Engineer: What is the target?

Analyst: A SnoaL-like protein from Nocardiopsaceae, possibly just one domain of it.

Engineer: Here are the sequences, with the 88-residue minibinder as it starts out.

Target: MNESALPAHRDPAEAARELFRRHTAALAARDLDRVVANYEEDAVIVRFDTVARGRAEIRAFFDRYLALDPEPRAAVAVNVTEDVVTYHVRLRLDGEPVDGFGTLVLRNGRFWRQTAAFVPAVIAGSGDSRRGPAH

Starting binder: GIREYLERLREIRELAAGASDEEKRIYGFQASGVALGALDFVRDEPGEVTRRELEELVDEVEYLAEAADNGILRMLARKLEELRSRVR

This is the structural model for those sequences.
Amino acid sequence: MNESALPAHRDPAEAARELFRRHTAALAARDLDRVVANYEEDAVIVRFDTVARGRAEIRAFFDRYLALDPEPRAAVAVNVTEDVVTYHVRLRLDGEPVDGFGTLVLRNGRFWRQTAAFVPAVIAGSGDSRRGPAH
Amino acid sequence: GIREYLERLREIRELAAGASDEEKRIYGFQASGVALGALDFVRDEPGEVTRRELEELVDEVEYLAEAADNGILRMLARKLEELRSRVR
């Protein structure tokens, strides 16, 4: 077992949430070493347009992602099991509002498989969270 | 090379011609993957890309961005244009 930060401290699902939070924090800090450390050595990230296999390709994948100047805005939904995270996040890529969707499968306390996709913000005109139910 | 990305974007443009708004959004999503791959290629291999080829690429991405009303394509066109000084 080659685990950097995810012993099952209390609840395995909570540990999965903590890894996801740590991962998003590493991305926000633009710390590629910490980002890559969250992945297994043989991890795979797959998008509809590309595949990254192993840590070297995953590092390049995230270097390219960071070059798009991502600015996280919200974790719209995150649901977990002991070893799966599914997420819907809102961010900006070079100022453009984007929804990101994905799934992460954990192994040995790290990400082993990931799917990901970006789409234009799916709720146009409702991205303003200040419009709550006070209508 | 870069001309493969151009060919794929042009094929998508042809599929989108006459398509419904909903279908155009789907084609816009497909194009965004191609355009992102093209951006990666230009960043990695700028010496393999001429300014004319980059202009053609930007034109195709901008056309599809407008046709599909796709903000990711608009952003990618802007990122591609930023690389103009790095290509041949």
């Amino acid at each position: 077992m080659n685990e950097s930060a995810l012993p099952a401290h209390r609840d395995p699902a909570e540990a999965a949430r903590e890894l996801f939070r740590r991962h998003t924090a590493a991305l926000a800090a633009r710390d590629l070493d910490r980002v890559v450390a969250n992945y297994e050595e043989d991890a795979v990230i797959v998008r509809f347009d590309t595949v990254a296999r192993g840590r070297a390709e995953i590092r390049a994948f995230f270097d390219r992602y960071l070059a798009l100047d991502p600015e996280p805005r919200a974790a719209v939904a995150v649901n977990v099991t002991e070893d799966v995270v599914t997420y819907h996040v809102r961010l900006r890529l070079d100022g453009e509002p984007v929804d990101g969707f994905g799934t992460l499968v954990l192994r040995n306390g790290r990400f082993w498989r990931q799917t990901a996709a970006f789409v234009p913000a799916v709720i146009a005109g409702s991205g303003d969270s200040r419009r709550g139910p006070a209508h | 090379g870069i001309r493969e990305y151009l060919e794929r974007l042009r094929e998508i443009r042809e599929l989108a011609a006459g398509a419904s708004d909903e279908e155009k959004r789907i084609y816009g999503f497909q194009a965004s993957g191609v355009a992102l791959g093209a951006l990666d290629f230009v960043r990695d291999e700028p010496g393999e890309v001429t300014r004319r080829e980059l202009e053609e690429l930007v034109d195709e991405v901008e056309y599809l961005a407008e046709a599909a009303d796709n903000g990711i394509l608009r952003m990618l066109a802007r990122k591609l244009e930023e690389l103009r000084s790095r290509v041949r």

Where does the binder sit?

Analyst: Its second and fourth helices lie across a mixed surface. The target offers a hydrophobic patch at V98, F118, V119 and P120, a helix bearing R64, A67 and L68, and an acidic stretch at D94 and E96. Every structure and every effect on binding here is computed, not measured.

Engineer: The first step is E to D at position 55, in the binder's third helix, where E55 has no steady target contact. Good idea or bad idea for binding?

Analyst: Neither, really. Predicted binding holds steady. D55 keeps the charge and also stays clear of the target, which probably explains it. The starting binder remains the best design so far.

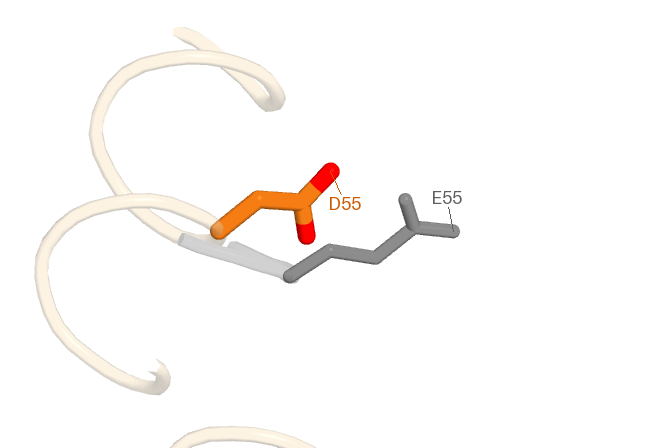
E to D at position 55, with no target residue near enough to draw; in the close-ups, old side chains are gray, new ones orange and target residues blue. In every panel, a dashed line is a polar contact in that particular model; the text goes by what most predictions agree on, which may be fewer bonds.

Engineer: Next come K to Q at position 79 and E to D at position 82, in the fourth helix. K79 hydrogen-bonds to the target's A67 backbone and packs against L68 and D94, while E82 sits near the like-charged D94. Is the pair an upgrade over the best design so far?

Analyst: No, it's a large predicted downgrade, and the binder's placement becomes uncertain. Losing a positive charge beside an acidic loop could be responsible, but this step cannot separate the substitutions.

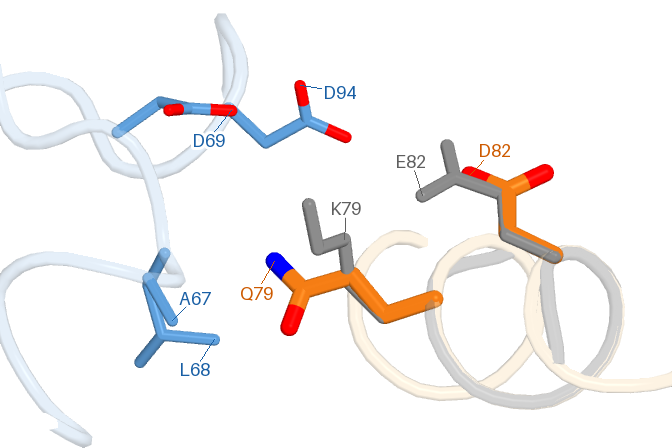
K to Q at position 79 and E to D at position 82, overlaid on the earlier pose by target A67, L68, D69 and D94.

Engineer: L39, in the binder's second helix, only grazes the target's L68. How would you describe the impact of L to F at position 39?

Analyst: Negative, most likely: predicted binding falls. No reliable pose emerges, so the contacts offer no explanation. L39 stays.

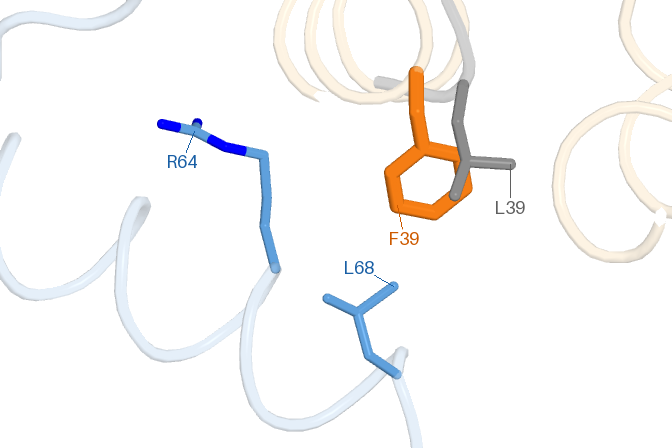
L to F at position 39, near target R64 and L68.

Engineer: Take K to N at position 79 alone, replacing the lysine that reaches the target's A67, L68 and D94. Is that an upgrade or a downgrade?

Analyst: A large downgrade in the prediction, with no trustworthy binding arrangement. Asparagine is short and neutral, so it probably supplies neither lysine's reach to the A67 backbone nor its charge.

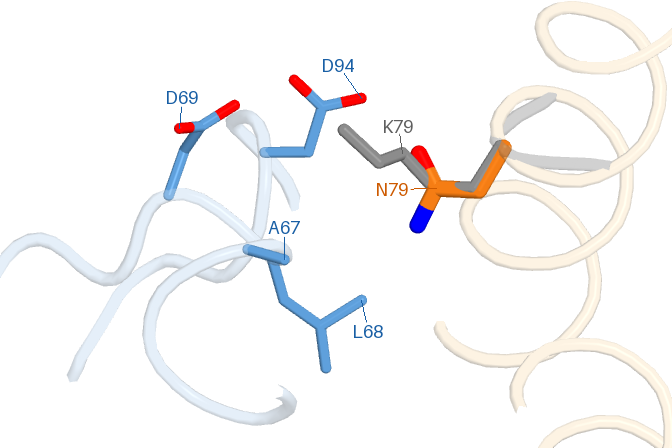
K to N at position 79, overlaid on the earlier pose by target A67, L68, D69 and D94.

Engineer: The binder's R78 forms a salt bridge with the target's D94 and hydrogen-bonds to its backbone. Suppose we had R to L at position 78. Would binding be poorer?

Analyst: Yes, it is predicted to be much poorer, and the pose is in doubt. A leucine side chain can make neither interaction, and would likely leave a greasy group facing an acid.

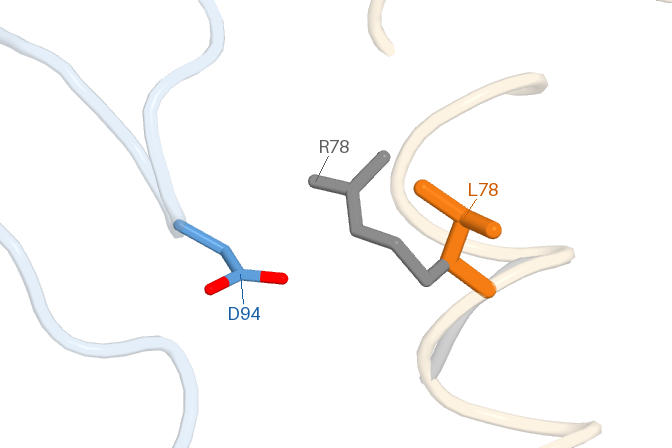
R to L at position 78, overlaid on the earlier pose by target D94.

Engineer: The binder's I72 rests on the target's V98, F118, V119 and P120. Is I to L at position 72 a good idea or a bad one?

Analyst: A bad idea; predicted binding drops, and the complex has no dependable pose. Leucine is similarly hydrophobic but branches farther from the backbone, so I infer that the patch is sensitive to shape.

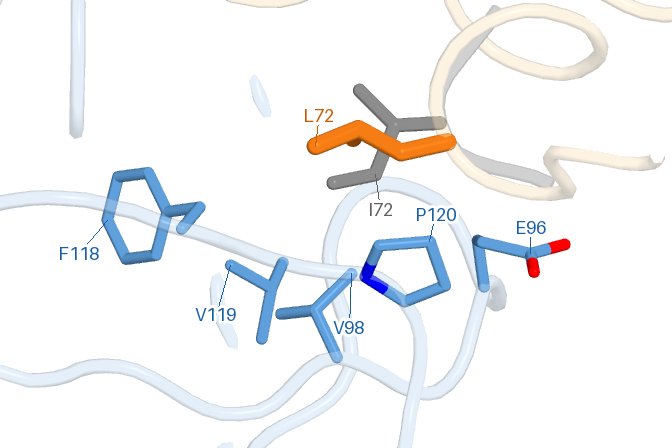
I to L at position 72, beside target V98, F118, V119 and P120.

Engineer: R43, in the binder's second helix, just brushes the target's R64, A67 and L68. Is R to Y at position 43 an upgrade over the best design so far?

Analyst: No, it's a sideways move in predicted binding. Y43 does hydrogen-bond to the target's D63 and pack against R64 and A67, but those contacts bring no clear gain, for reasons they don't reveal. The substitution is not kept.

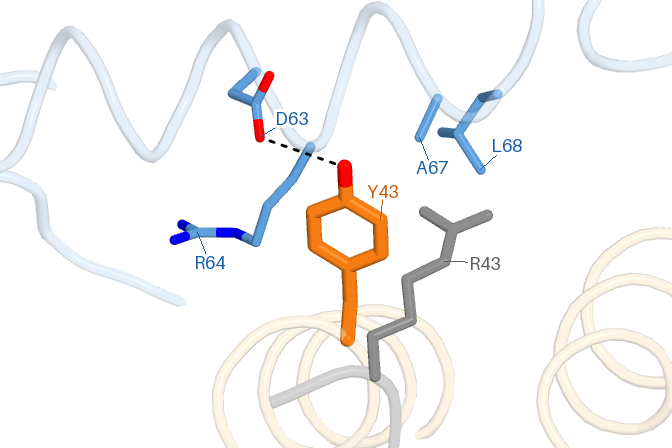
R to Y at position 43, beside target D63, R64, A67 and L68.

Engineer: Now L to A at position 39, which lightly touches the target's L68, and I to Y at position 72, on the hydrophobic patch. What is the impact?

Analyst: Strongly negative, according to the prediction, with no convincing pose. Tyrosine may be too bulky for the patch, or alanine may leave a gap. Neither can be blamed separately.

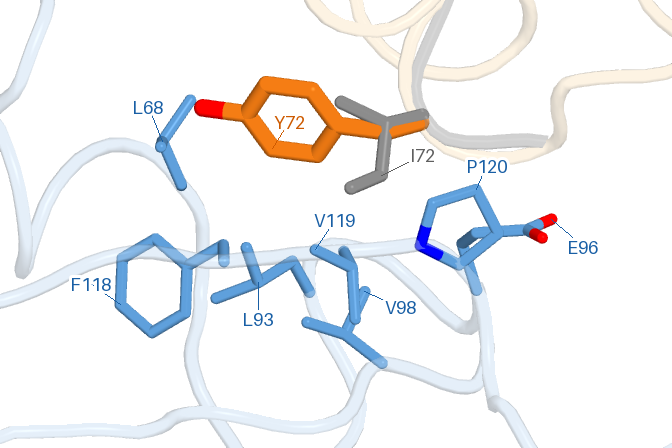
I to Y at position 72, overlaid on the earlier pose by target V98, F118, V119 and P120.

Engineer: M75, in the binder's fourth helix, lies against the target's L93, D94 and E96. Is M to S at position 75 an upgrade or a downgrade?

Analyst: A steep predicted downgrade, leaving the docking uncertain. Methionine's long, flexible chain can cover L93 and the carbon portion of E96. Small, polar serine presumably leaves that surface unfilled.

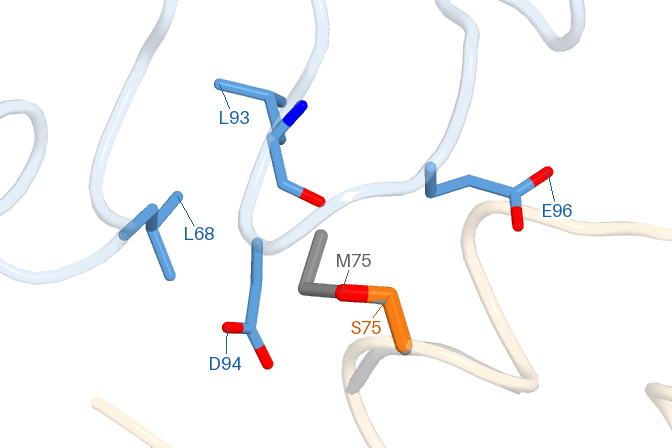
M to S at position 75, overlaid on the earlier pose by target L93, D94 and E96.

Engineer: Suppose we had I to E at position 72, on the hydrophobic patch, and K to F at position 79, by the target's A67, L68 and D94. Would this be a poorer binder?

Analyst: Yes, a far poorer one in the model, without a settled pose. One substitution puts charge on a nonpolar surface and the other removes charge beside an acid. Either could hurt.

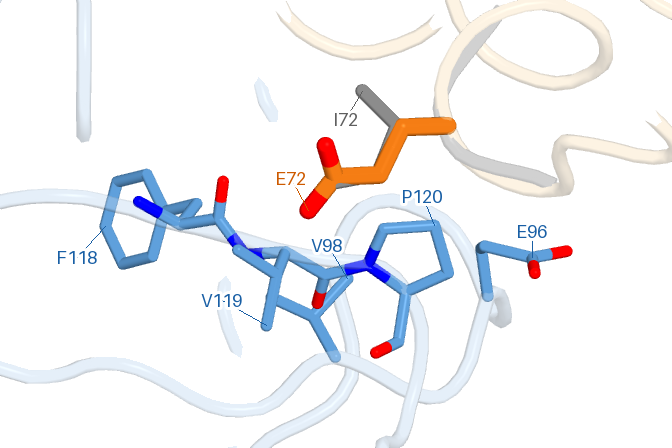
I to E at position 72, overlaid on the earlier pose by target V98, F118, V119 and P120.

Engineer: And I to E at position 72 alone, replacing the isoleucine against the target's V98, F118, V119 and P120? Good idea or bad?

Analyst: Bad; predicted binding drops sharply, again with no reliable placement. So this substitution is damaging even with K79 present. Burying a carboxylate there is probably costly, especially with the target's E96 nearby.

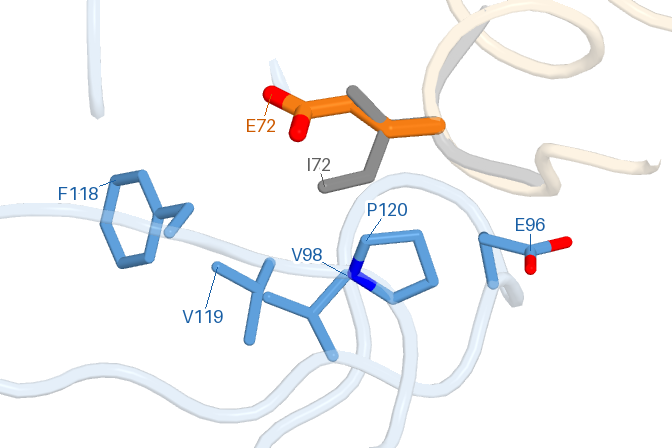
I to E at position 72, overlaid on the earlier pose by target E96, V98, F118, V119 and P120.

Engineer: Combine L to F at position 39 with R to Y at position 43. The old residues skim the target's helix, L39 at L68 and R43 at R64, A67 and L68. Is that an upgrade over the best design so far?

Analyst: Yes, a large predicted upgrade. F39 packs on L68, while Y43 hydrogen-bonds to D63 and lies against D63, R64 and A67. The binder's M75 loses its contact with D94. Alone, F39 scores below the start and Y43 level with it, so the gain belongs to the pair. They sit one helical turn apart, and the rings may steady each other against the target's helix. Both carry forward.

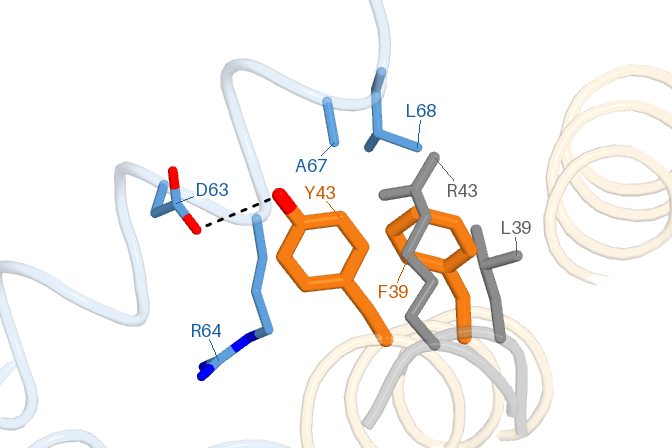
L to F at position 39 and R to Y at position 43, against target D63, R64, A67 and L68.

Engineer: From that design, take G to H at position 33 and F to L at position 39. G33 hardly reaches the target's D49, and F39 packs on L68. How would you describe the impact?

Analyst: Negative, most likely, as modelled binding weakens. H33 meets the target's F48, the binder's F29 trades F48 for P120, and L39 only grazes L68. Breaking the aromatic pair is a plausible cause, though histidine may contribute. Neither substitution is kept.

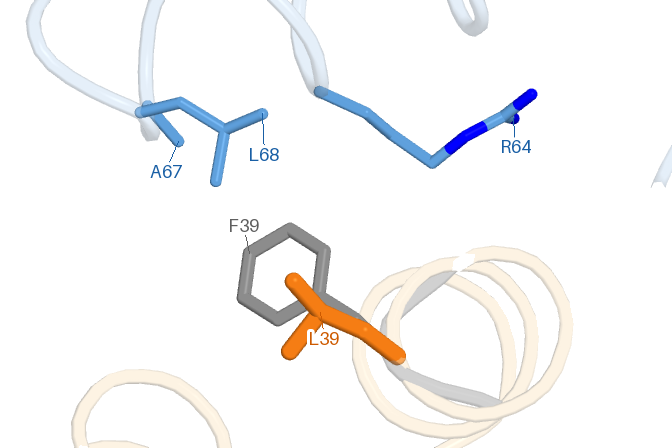
F to L at position 39, near target R64, A67 and L68.

Engineer: In the best design so far, K79 has its contacts with the target's A67, L68 and D94, plus a salt bridge to D69. Is K to L at position 79 an upgrade or a downgrade?

Analyst: A large predicted downgrade. L79 still packs on L68 and D94, but the backbone hydrogen bond and the salt bridge disappear. Elsewhere, the binder's D44 gains packing on R64 and Y43 loses packing on D63. Lysine's charged tip seems to supply what packing alone cannot.

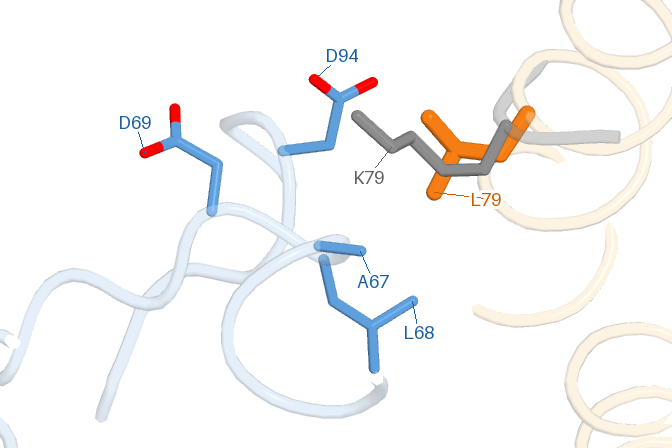
K to L at position 79, beside target A67, L68, D69 and D94.

Engineer: The binder's D40 forms salt bridges with the target's R47 and R64, and packs on R64. Suppose we had D to Q at position 40. Would binding be poorer?

Analyst: Yes, poorer in the prediction. Q40 hydrogen-bonds to and packs against the target's T50 and R64, but the salt bridges are gone. Between arginines, a negative charge is apparently worth more than neutral hydrogen bonds. D40 stays.

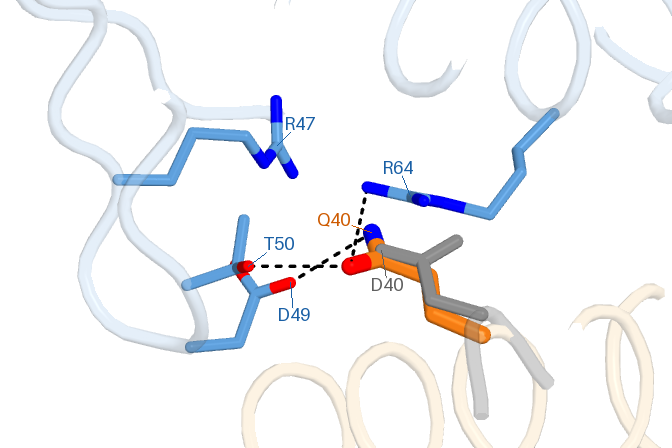
D to Q at position 40, among target R47, D49, T50 and R64.

Engineer: What about G to N at position 33, where the binder's glycine scarcely contacts the target's D49? Good idea or bad?

Analyst: Good idea; predicted affinity rises. N33 packs against the target's F48, and the binder's D44 gains packing on R64. A modest side chain may fill space that glycine leaves empty. Histidine also reaches F48, but it comes paired with another substitution, so the two can't be compared fairly. N33 joins the best design so far.

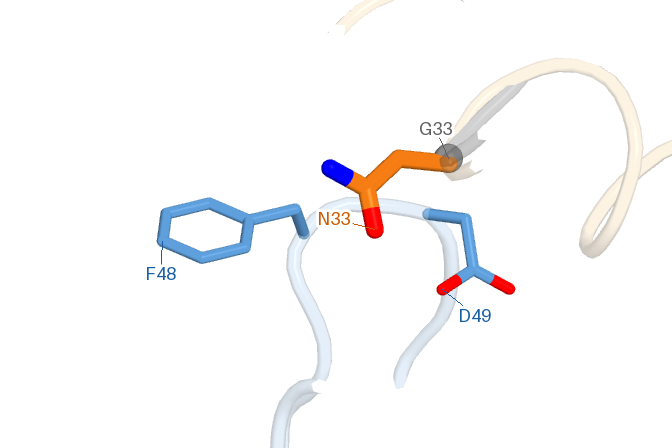
G to N at position 33, beside target F48 and D49.

Engineer: Next are S to N at position 20, in a binder loop, and S to P at position 85, near the end of the fourth helix. Neither serine steadily contacts the target. Is this an upgrade?

Analyst: No, the prediction shows a sideways move. The new residues also stay off the target. Proline disrupts helices, but so near the chain's end that may matter little. Both serines stay.

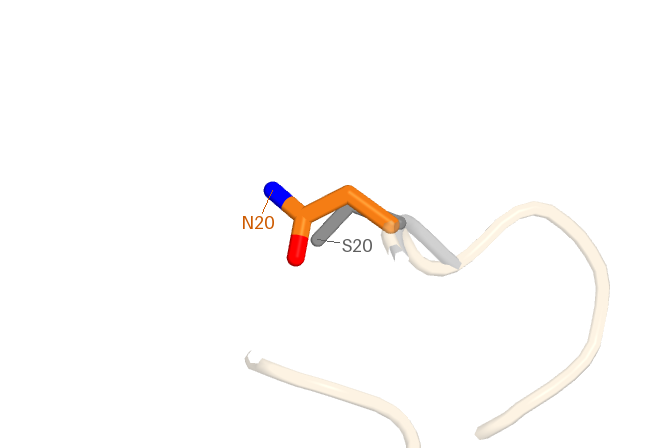
S to N at position 20, with no target residue near enough to draw.

Engineer: Consider K to H at position 79, where the lysine bonds to the target's A67 backbone and D69 and packs on L68 and D94. What is the impact?

Analyst: Predicted binding is much weaker. H79 keeps the packing and hydrogen-bonds to D94, yet loses the links to A67 and D69. Histidine is shorter and mostly neutral, so like asparagine and leucine it probably lacks the reach and charge needed.

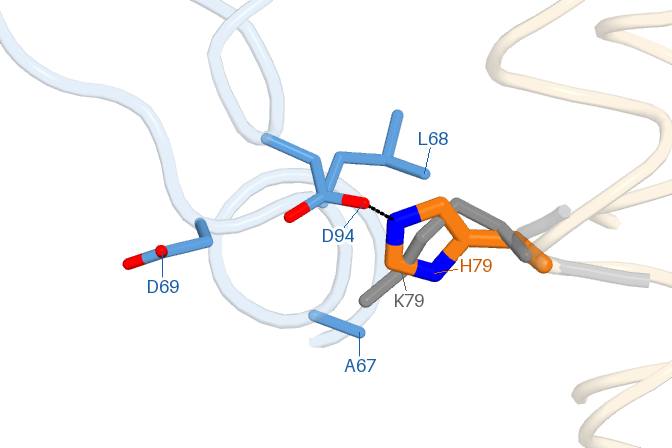
K to H at position 79, beside target A67, L68, D69 and D94.

Engineer: Take D to N at position 44 with R to H at position 78. D44 packs and forms a salt bridge with the target's R64. R78 has salt bridges to D94 and E96 and a hydrogen bond to the D94 backbone. Upgrade or downgrade?

Analyst: A predicted downgrade. N44 only brushes R64, H78 has no lasting target contact, and the binder's Y43 stops packing on D63. The lost charge pairs are the likely cause, though each substitution's share is unknown. Neither is kept.

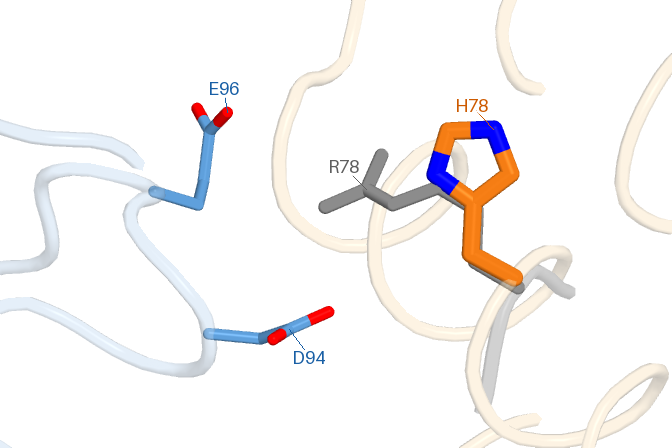
R to H at position 78, near target D94 and E96.

Engineer: Which design is best overall?

Analyst: The one with G to N at position 33, L to F at position 39 and R to Y at position 43. It is predicted to bind far better than the start, with a confidently modelled interface.

Final binder: GIREYLERLREIRELAAGASDEEKRIYGFQASNVALGAFDFVYDEPGEVTRRELEELVDEVEYLAEAADNGILRMLARKLEELRSRVR

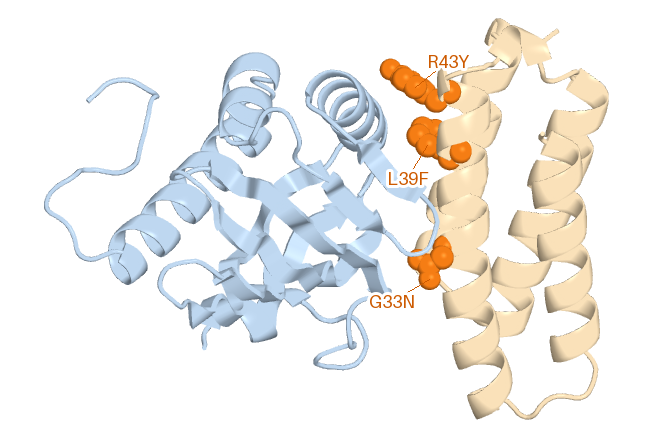
The final complex, with the target pale blue, the binder pale orange and the changed side chains as orange spheres.

Engineer: So what does this target want from a binder?

Analyst: The predictions favor hydrophobic fit flanked by matched charges. On the binder's fourth helix, that means isoleucine at 72 for the patch around F118, a long nonpolar chain at 75 over L93, and long positive side chains at 78 and 79 for the target's D94, E96 and D69.

On the second helix, they favor F39 and Y43 together against the target's helix, N33 against F48, and an acid at 40 between R47 and R64. The acid at 44 probably helps too, though it is never changed alone. The binder's F29 and L36 add packing but are untested.

The predictions argue against charge or altered branching at 72, a small polar residue at 75, neutral replacements at 40, 78 or 79, and either ring at 39 or 43 without its partner. The substitutions tried away from the interface make little predicted difference.